# Substitutions in a minibinder against a D5 family nucleoside triphosphatase

The target is a D5 family nucleoside triphosphatase from Enterobacterales, possibly a single domain of it.

Target sequence: MRWWQRLPVIIRHLLTRFVKQDEVKQLLREQQRSDEAMEVKRGTDPIIDLCAALFFMDEAKGLMMGGGHYSALEPRKYLYHLYLAFAEYHGIKPLAVTNFGKAITAAAREYGQEYLTRTIKGRRQTNVGISELADEFMPRAYGSEQPRDEQ

Starting binder: PPGLSLEEIVAQAKQEFRAILKEVKEEFKEWWREEHPGSSEMEMHREQNLIIAPMTLQFRLILKQVLQ

Modelled complex:
Amino acid sequence: MRWWQRLPVIIRHLLTRFVKQDEVKQLLREQQRSDEAMEVKRGTDPIIDLCAALFFMDEAKGLMMGGGHYSALEPRKYLYHLYLAFAEYHGIKPLAVTNFGKAITAAAREYGQEYLTRTIKGRRQTNVGISELADEFMPRAYGSEQPRDEQ
Amino acid sequence: PPGLSLEEIVAQAKQEFRAILKEVKEEFKEWWREEHPGSSEMEMHREQNLIIAPMTLQFRLILKQVLQ
Repeated sequence: MRWWQRLPVIIRHLLTRFVKQDEVKQLLREQQRSDEAMEVKRGTDPIIDLCAALFFMDEAKGLMMGGGHYSALEPRKYLYHLYLAFAEYHGIKPLAVTNFGKAITAAAREYGQEYLTRTIKGRRQTNVGISELADEFMPRAYGSEQPRDEQ
Repeated sequence: PPGLSLEEIVAQAKQEFRAILKEVKEEFKEWWREEHPGSSEMEMHREQNLIIAPMTLQFRLILKQVLQ
């Protein structure tokens, strides 16, 4: 049997597993941070991987987008600076901010999410927040459990 | 159905996975509101991501392994 003949069976097994709610909740709690996350970034869009460390709200009340002109990197305040920190941690050449905005729109859909923005006095605010999964790639300012600026 | 190409099988799997994500998101939202009345929308979305992200990463890993 050739391997591609097994593809529908494997995917069906995975989907059956996720449809059973009690099993899904238990499996996710048992499957914590895993080495498989390091495998996902090979041959995939790195911004899809970034989205695993983000959450998306129903309104654009999250991080400001920011840009490439800054005096100091503020990854917990500006979404683009968060992306630059991620890119440096993984050794990836970052996209320019305009191309990043397009890429994150498509990447959010892989997580069943919508990327939203609004303009406030010429500045762009996103619907994006930071989950604790981002702690792995955050710079030295990381370590506070209660970033007051985000609440 | 017989005769699906590899690309069509992958597209169907992604579509089914997104349907599963939608169901999980709605059930989490209902559970969260019962267990944490008065909590913020931000905290709900943050906690929901702790479920959604591992599912999505695992699905992508499985697809990658099967395609390679």

All structures and outcomes here are computed predictions, and none has been checked by experiment.

## Step 1: Glu41Gln, Ala53Lys

On the binder's second helix, Glu41 sits near the like charges of target Asp58 and Glu59, and Ala53 rests against target Ala52. With both substitutions, predicted binding is much weaker than for the starting design, which stays the incumbent. The variant has no reliable placement on the target. Lysine may be too large for the space alanine fills, but its effect is not isolated.

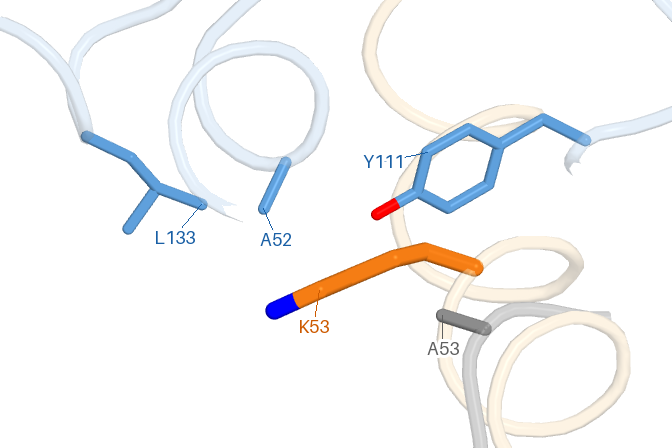
Ala53Lys with target Ala52, Tyr111 and Leu133, showing the old side chain in gray, the new one in orange and target residues in blue. In every panel, a dashed line is a polar contact in that particular model; the text counts only contacts that most of the models share.

## Step 2: Ile9Lys, Phe17Ile, Leu21Phe

On the binder's first helix, Ile9 has no steady contact, Phe17 grazes target Glu110, and Leu21 packs against target Tyr111. The result is a large predicted loss, with no dependable pose. Phenylalanine might crowd target Tyr111, though either other substitution could be responsible.

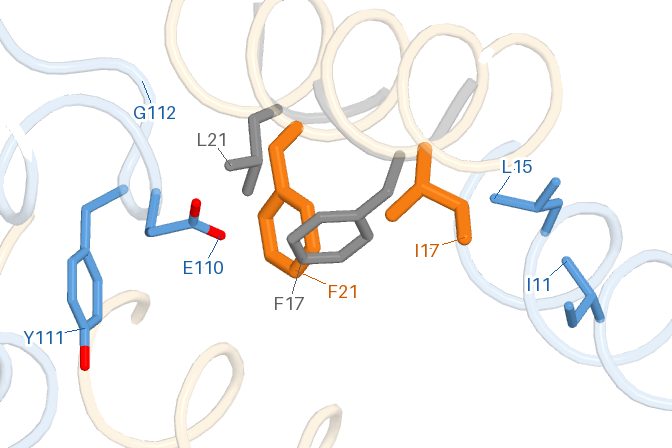
Leu21Phe and Phe17Ile, overlaid on the earlier pose, with target Ile11, Leu15, Glu110 and Tyr111.

## Step 3: Arg18Glu, Gln48Leu, Asn49Tyr

Binder Arg18 brushes target Arg109 and Glu110, while binder Gln48 has no steady partner. Binder Asn49 hydrogen-bonds to the backbone of target Ala52 and Leu54 and lies against target Phe55. This variant is predicted to bind more weakly, and its position is uncertain. One plausible cost is that tyrosine cannot reproduce the short-range hydrogen bonds of asparagine's amide.

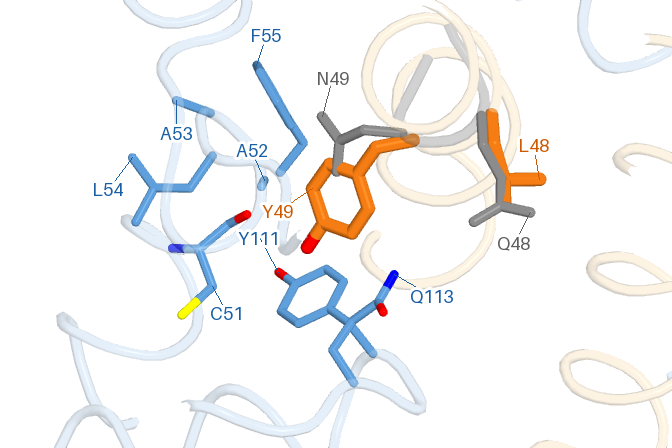
Asn49Tyr and Gln48Leu, overlaid on the earlier pose, with target Ala52, Leu54, Phe55 and Gln113.

## Step 4: Ile9Val, Leu50Asn, Phe59His

Binder Ile9 and Leu50 make no lasting contact, and binder Phe59 only skims target Leu14. Predicted binding is weaker, and the complex cannot be modelled with confidence. The old contacts do little to explain this, although all three substitutions remove hydrophobic surface.

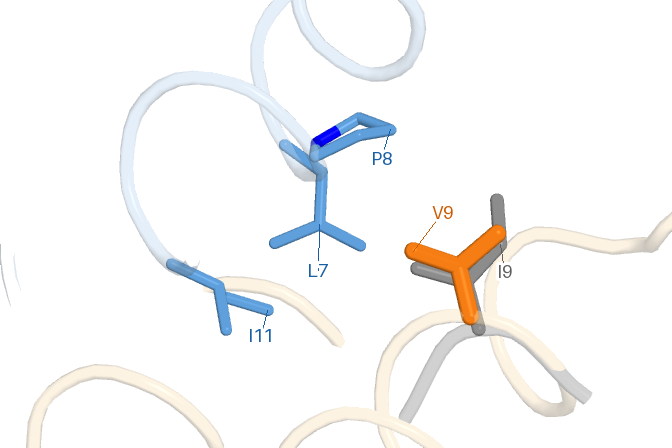
Ile9Val, overlaid on the earlier pose, with target Leu7, Pro8 and Ile11.

## Step 5: Ile51Phe, Leu63Phe

Neither Ile51 nor Leu63, both on the binder's second helix, touches the target consistently. Making both aromatic is predicted to diminish binding. No trustworthy pose emerges, so the contacts offer no explanation.

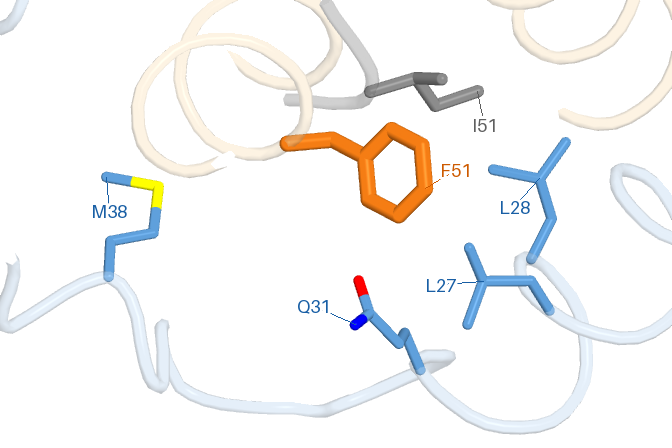
Ile51Phe with target Leu27, Leu28, Gln31 and Met38.

## Step 6: Thr56Val

Binder Thr56, on the second helix, lies against target Tyr111. The valine variant is predicted to bind more tightly and becomes the incumbent.

The pose shifts, Val56 packs against both target Glu110 and Tyr111, and binder Arg18 gains a hydrogen bond to the backbone of target Arg109. Valine has nearly threonine's shape, with a methyl in place of the hydroxyl. It probably suits the aromatic neighbor better because no polar group has to give up its water.

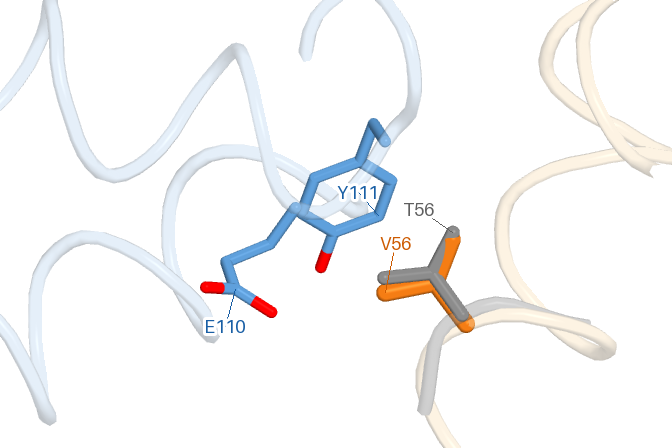
Thr56Val with target Glu110 and Tyr111, the old binder overlaid on the new pose.

## Step 7: Gln12Leu, Met42Glu, Val66Ala

Binder Met42 rests on target Phe55 and Met57, while binder Gln12 and Val66 have no steady contacts. Together the substitutions give a predicted gain, and all three are carried forward.

The pose moves again. Leu12 grazes target Phe18, Glu42 keeps both of methionine's partners, and Ala66 remains free. Binder Lys29 loses a salt bridge to target Asp58. Glutamate's methylene groups apparently suffice for the packing, but the contacts do not reveal the source of the gain.

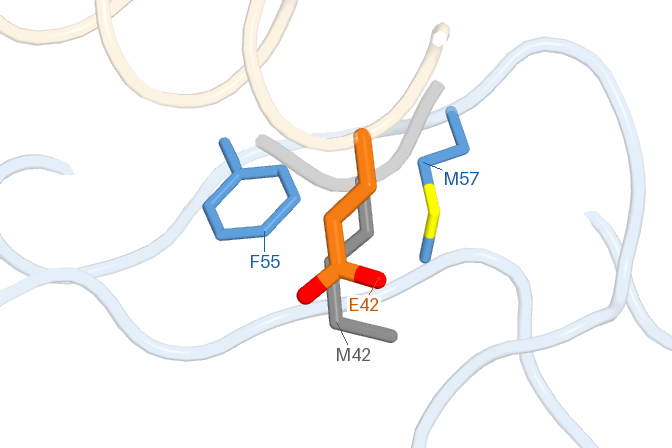
Met42Glu with target Phe55 and Met57.

## Step 8: Phe28Met

Phe28, on the binder's first helix, has no stable target contact. This single substitution makes predicted binding much weaker. Yet Met28 now packs against target Trp4, binder Asn49 hydrogen-bonds to target Ser131, and binder Leu50 meets target Glu132. These added contacts do not explain the loss. The phenyl ring may instead support the binder's own fold.

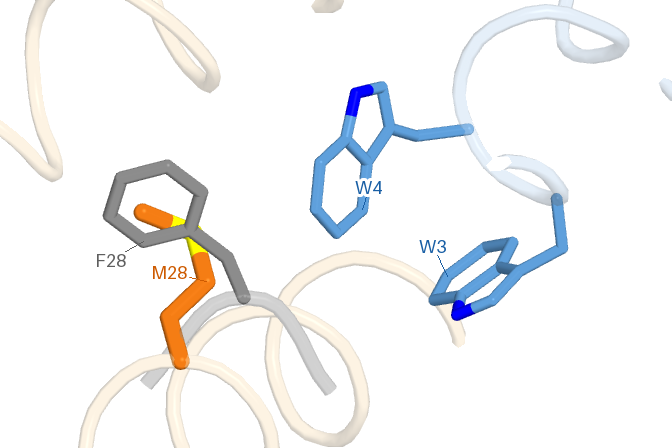
Phe28Met with target Trp3 and Trp4.

## Step 9: Lys14Asn, Ile20Met, Glu42Phe, Met55Val

In the binder, Lys14 has no regular partner, Ile20 lightly touches target Ile10 and Leu14, Glu42 lies on target Phe55 and Met57, and Met55 meets target Leu7. The variant is expected to be a much weaker binder and has no reliable pose. Valine may fall short of target Leu7, and both it and asparagine favor helices less than the residues they replace.

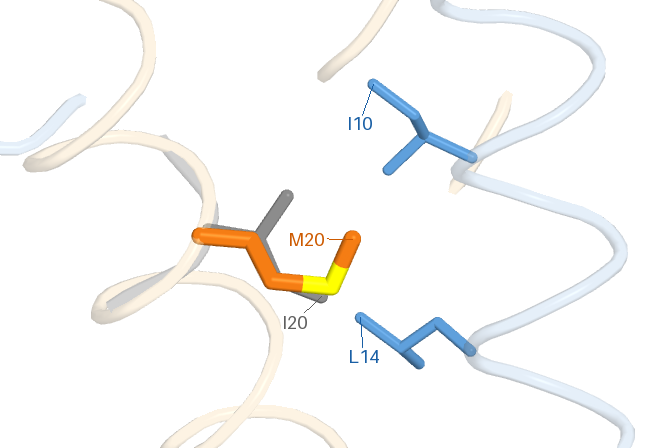
Ile20Met with target Ile10 and Leu14.

## Step 10: Arg46Tyr, Leu50Gln, Leu57Lys

Along the binder's second helix, Arg46, Leu50 and Leu57 pack against target Phe55, Leu133 and Ala52, respectively. The predicted loss is large.

Tyr46 touches target Phe55 and Ser131, Gln50 only grazes that serine, and Lys57 has no steady contact. Binder Val24 gains packing with target Leu7, as do binder Phe28 and Ile51 with target Trp4. Losing the nonpolar contact at position 57 is a plausible contributor.

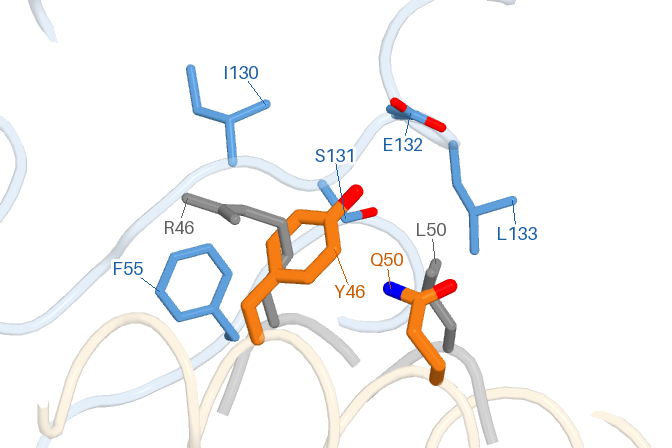
Arg46Tyr and Leu50Gln with target Phe55, Ser131, Glu132 and Leu133.

## Step 11: Lys25Gln, Arg46Met

Binder Lys25 hydrogen-bonds to the backbone of target Gly112, and binder Arg46 leans on target Phe55. The pair is predicted to boost binding and joins the incumbent.

Gln25 hydrogen-bonds to target Gln113 and the backbone of target Tyr111, while Met46 packs against target Phe55 and Ser131. Binder Arg18 gains a salt bridge to target Glu110, and binder Gln48 and Asn49 gain hydrogen bonds to target Gln113 and the Cys51 backbone, respectively. An amide can both donate and accept hydrogen bonds, and methionine covers a ring without bringing a charge, so either substitution could be helping.

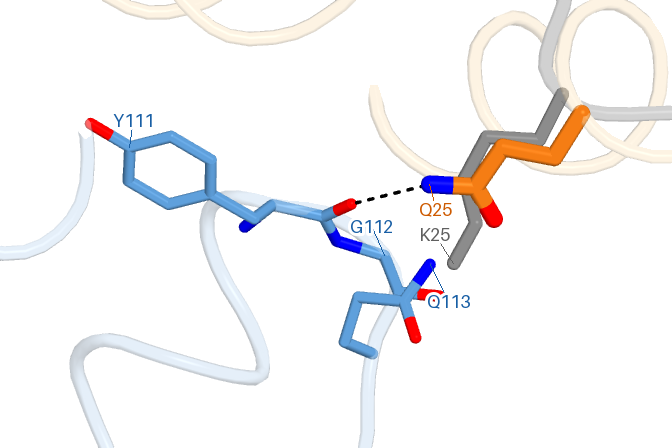
Lys25Gln with target Tyr111, Gly112 and Gln113.

## Step 12: Glu16Ile, Phe28Arg, Glu42Ala

Binder Glu16 lies against target Leu14 and Phe18, binder Phe28 brushes target Trp4, and binder Glu42 rests on target Phe55. The variant is predicted to bind far more weakly.

Ala42 still reaches target Phe55, but Ile16 and Arg28 have no steady partners in the shifted pose. Binder Phe17 loses target Ile11, and binder Val24 and Glu27 lose target Trp3. As in step 8, removing the Phe28 ring may disturb the binder's shape, though here it is not the only change.

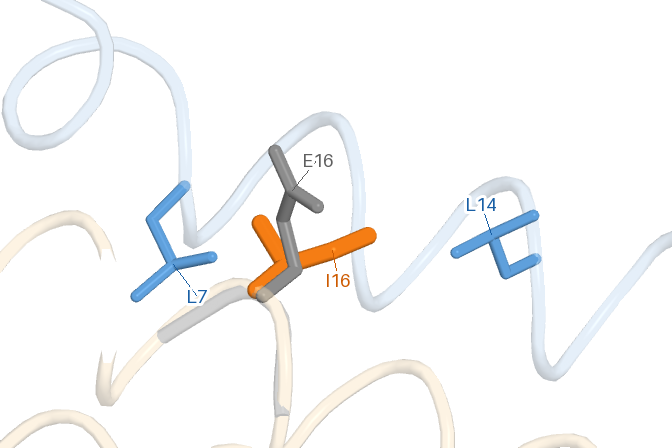
Glu16Ile with target Leu7 and Leu14, the old binder overlaid on the new pose.

## Step 13: Glu41Gln, Val56Met, Arg60Pro, Lys64Arg

Binder Glu41 is near target Asp58, and binder Val56 contacts target Glu110 and Tyr111. Binder Arg60 forms salt bridges with target Asp45 and Asp49 and touches target Ile48, while binder Lys64 skims target Asp45. Predicted binding drops sharply, leaving no credible pose. Proline is the obvious suspect, since it removes the positive charge and tends to break helices, but the other substitutions may contribute.

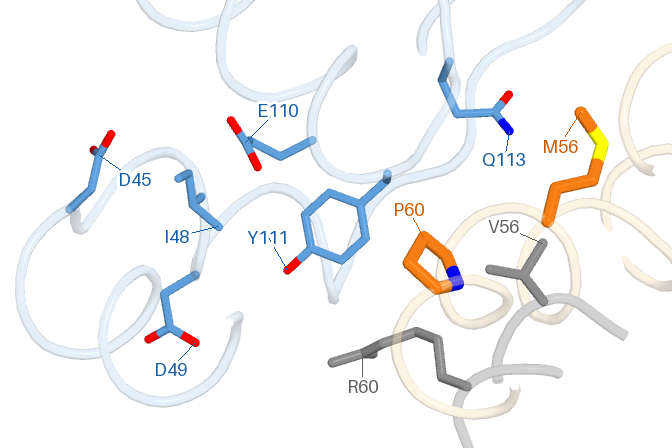
Val56Met and Arg60Pro with target Asp45, Ile48, Asp49, Glu110 and Tyr111.

## Step 14: Leu6Phe, Lys29Gln, Ala66Gly

Binder Leu6 nestles against target Leu27, Leu28 and Gln31. Binder Lys29 just reaches target Asp58, and binder Ala66 grazes target Val24, Lys25 and Leu28. This set brings a large predicted loss, and the binder's placement becomes uncertain. Phenylalanine may fit leucine's site poorly, or glycine may loosen the end of the second helix.

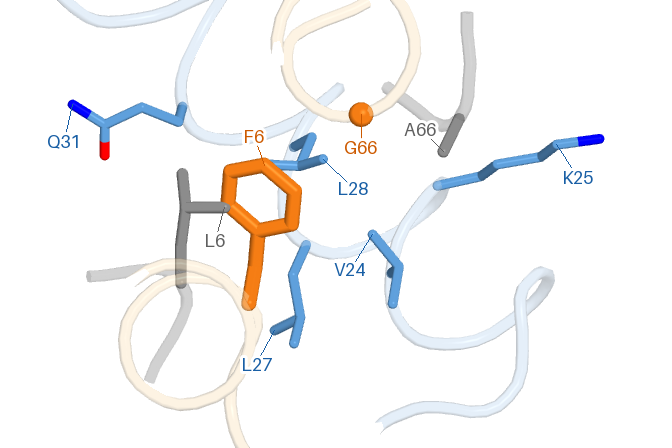
Leu6Phe and Ala66Gly, overlaid on the earlier pose, with target Val24, Lys25, Leu27, Leu28 and Gln31.

## Step 15: Ala13Leu, Glu47Arg, Leu57Phe, Ile62Glu

Binder Ala13 makes only glancing contact with target Leu14 and Leu15, as does binder Leu57 with target Asp49, Ala52 and Tyr111. Binder Glu47 has no steady partner, and binder Ile62 packs against target Ile11 and Leu15. The variant is expected to be a stronger binder and takes over as the incumbent.

Leu13 now packs against target Leu14 and Leu15, and Phe57 against target Asp49 and Ala52. Arg47 stays free, and Glu62 retains only target Ile11. The backbone of binder Gln68 gains a hydrogen bond to target Gln32, while binder Gln48 loses its bond to target Gln113. The larger side chains at 13 and 57 probably fill gaps, although neither is tested alone.

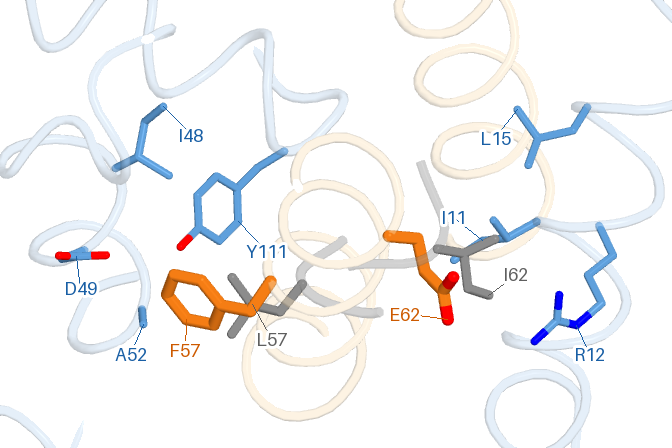
Leu57Phe and Ile62Glu with target Ile11, Leu15, Asp49 and Ala52.

## Step 16: Leu6Asn, Glu42Ile, His45Asp, Phe59Met

In the binder, Leu6 touches target Gln31, Glu42 touches target Phe55 and Met57, and Phe59 touches target Ile11. Binder His45 lies across target Phe55, Phe56 and Met57 and hydrogen-bonds to the Phe56 backbone. Predicted binding is far weaker, with no well-defined pose. Aspartate, short and charged, seems a poor replacement for a ring on this nonpolar patch, though it is one of four changes.

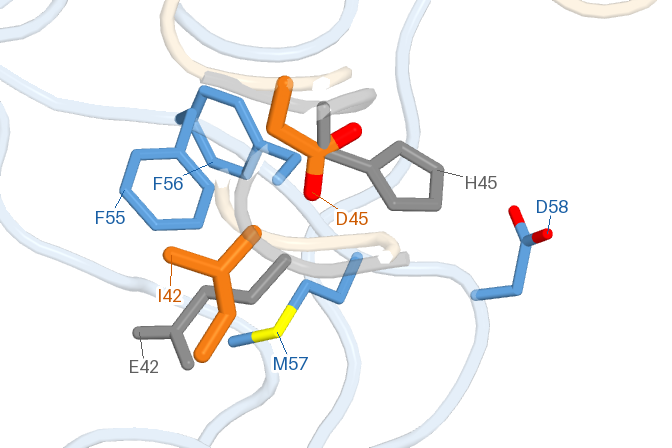
His45Asp and Glu42Ile, overlaid on the earlier pose, with target Phe55, Phe56, Met57 and Asp58.

## Step 17: Leu13Glu, Glu42Asp, His45Asn, Leu50Phe

Binder Leu13 sits on target Leu14 and Leu15, and binder Leu50 on target Leu133. Binder Glu42 and His45 cover the target's Phe55 to Met57 stretch. These substitutions are predicted to diminish binding greatly, and no reliable complex results. A charge facing two leucines could be costly, as could shorter side chains at 42 and 45.

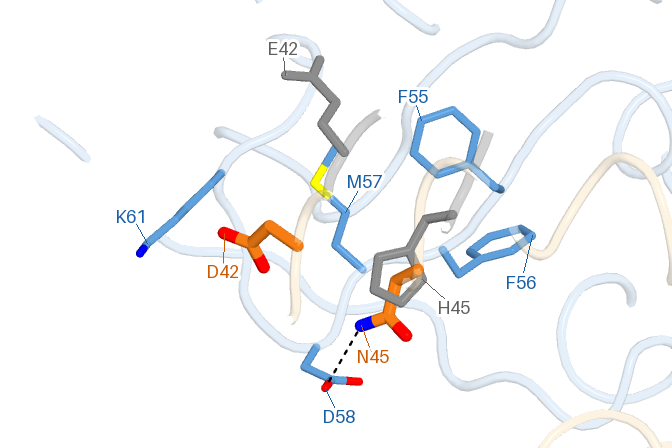
His45Asn and Glu42Asp with target Phe55, Phe56, Met57 and Asp58.

## Step 18: Leu50Glu

Binder Leu50 packs against target Leu133. Predicted binding is essentially unchanged, so the incumbent keeps its leucine. Glu50 sits near the like charge of target Glu132, binder Phe28 gains packing with target Trp4, and binder Gln68 loses its hydrogen bond to target Gln32. The leucine's contact therefore appears dispensable, or its loss is offset elsewhere.

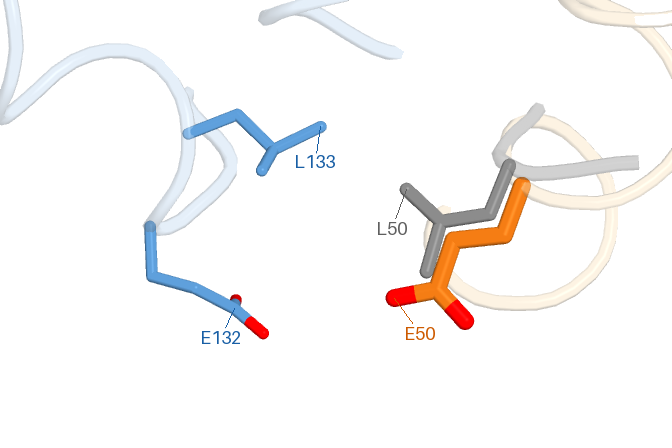
Leu50Glu with target Glu132 and Leu133.

## The final design

The best design is the incumbent from step 15, which is predicted to bind far more tightly than the start. It carries Gln12Leu, Ala13Leu, Lys25Gln, Met42Glu, Arg46Met, Glu47Arg, Thr56Val, Leu57Phe, Ile62Glu and Val66Ala.

Final binder: PPGLSLEEIVALLKQEFRAILKEVQEEFKEWWREEHPGSSEEEMHMRQNLIIAPMVFQFRLELKQALQ

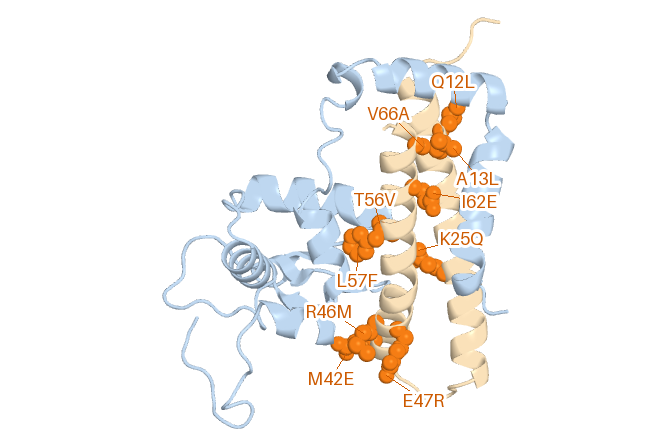
The final complex, with the target in pale blue, the binder in pale orange and side chains that differ from the start as orange spheres.

## What this target wants from a binder

Around target Tyr111, the predictions favor nonpolar packing from binder Leu21, Ile52 and Val56, with hydrogen bonds from the amide of binder Gln25. Valine at 56 is the only gain isolated by a single substitution, so the other preferences are less certain.

Along target Cys51 to Met57, they favor binder His45 and Asn49, which combine packing with hydrogen bonds to the target backbone. Long side chains, Glu42 and Met46, cover target Phe55. A small Ala53 and a bulky Phe57 meet target Ala52, while binder Arg60 supplies a positive charge near target Asp45 and Asp49. Binder Leu13, Ile20 and Phe59 offer hydrophobic surface to the target helix bearing Ile11, Leu14 and Leu15.

The predictions disfavor replacing binder Phe28, despite its slight contact with the target. They also disfavor sets containing lysine at binder position 53 or 57, tyrosine at 49, proline at 60, or aspartate or asparagine at 45. Position 50 tolerates glutamate, so not every packing contact needs preserving, and added contacts alone do not ensure stronger predicted binding.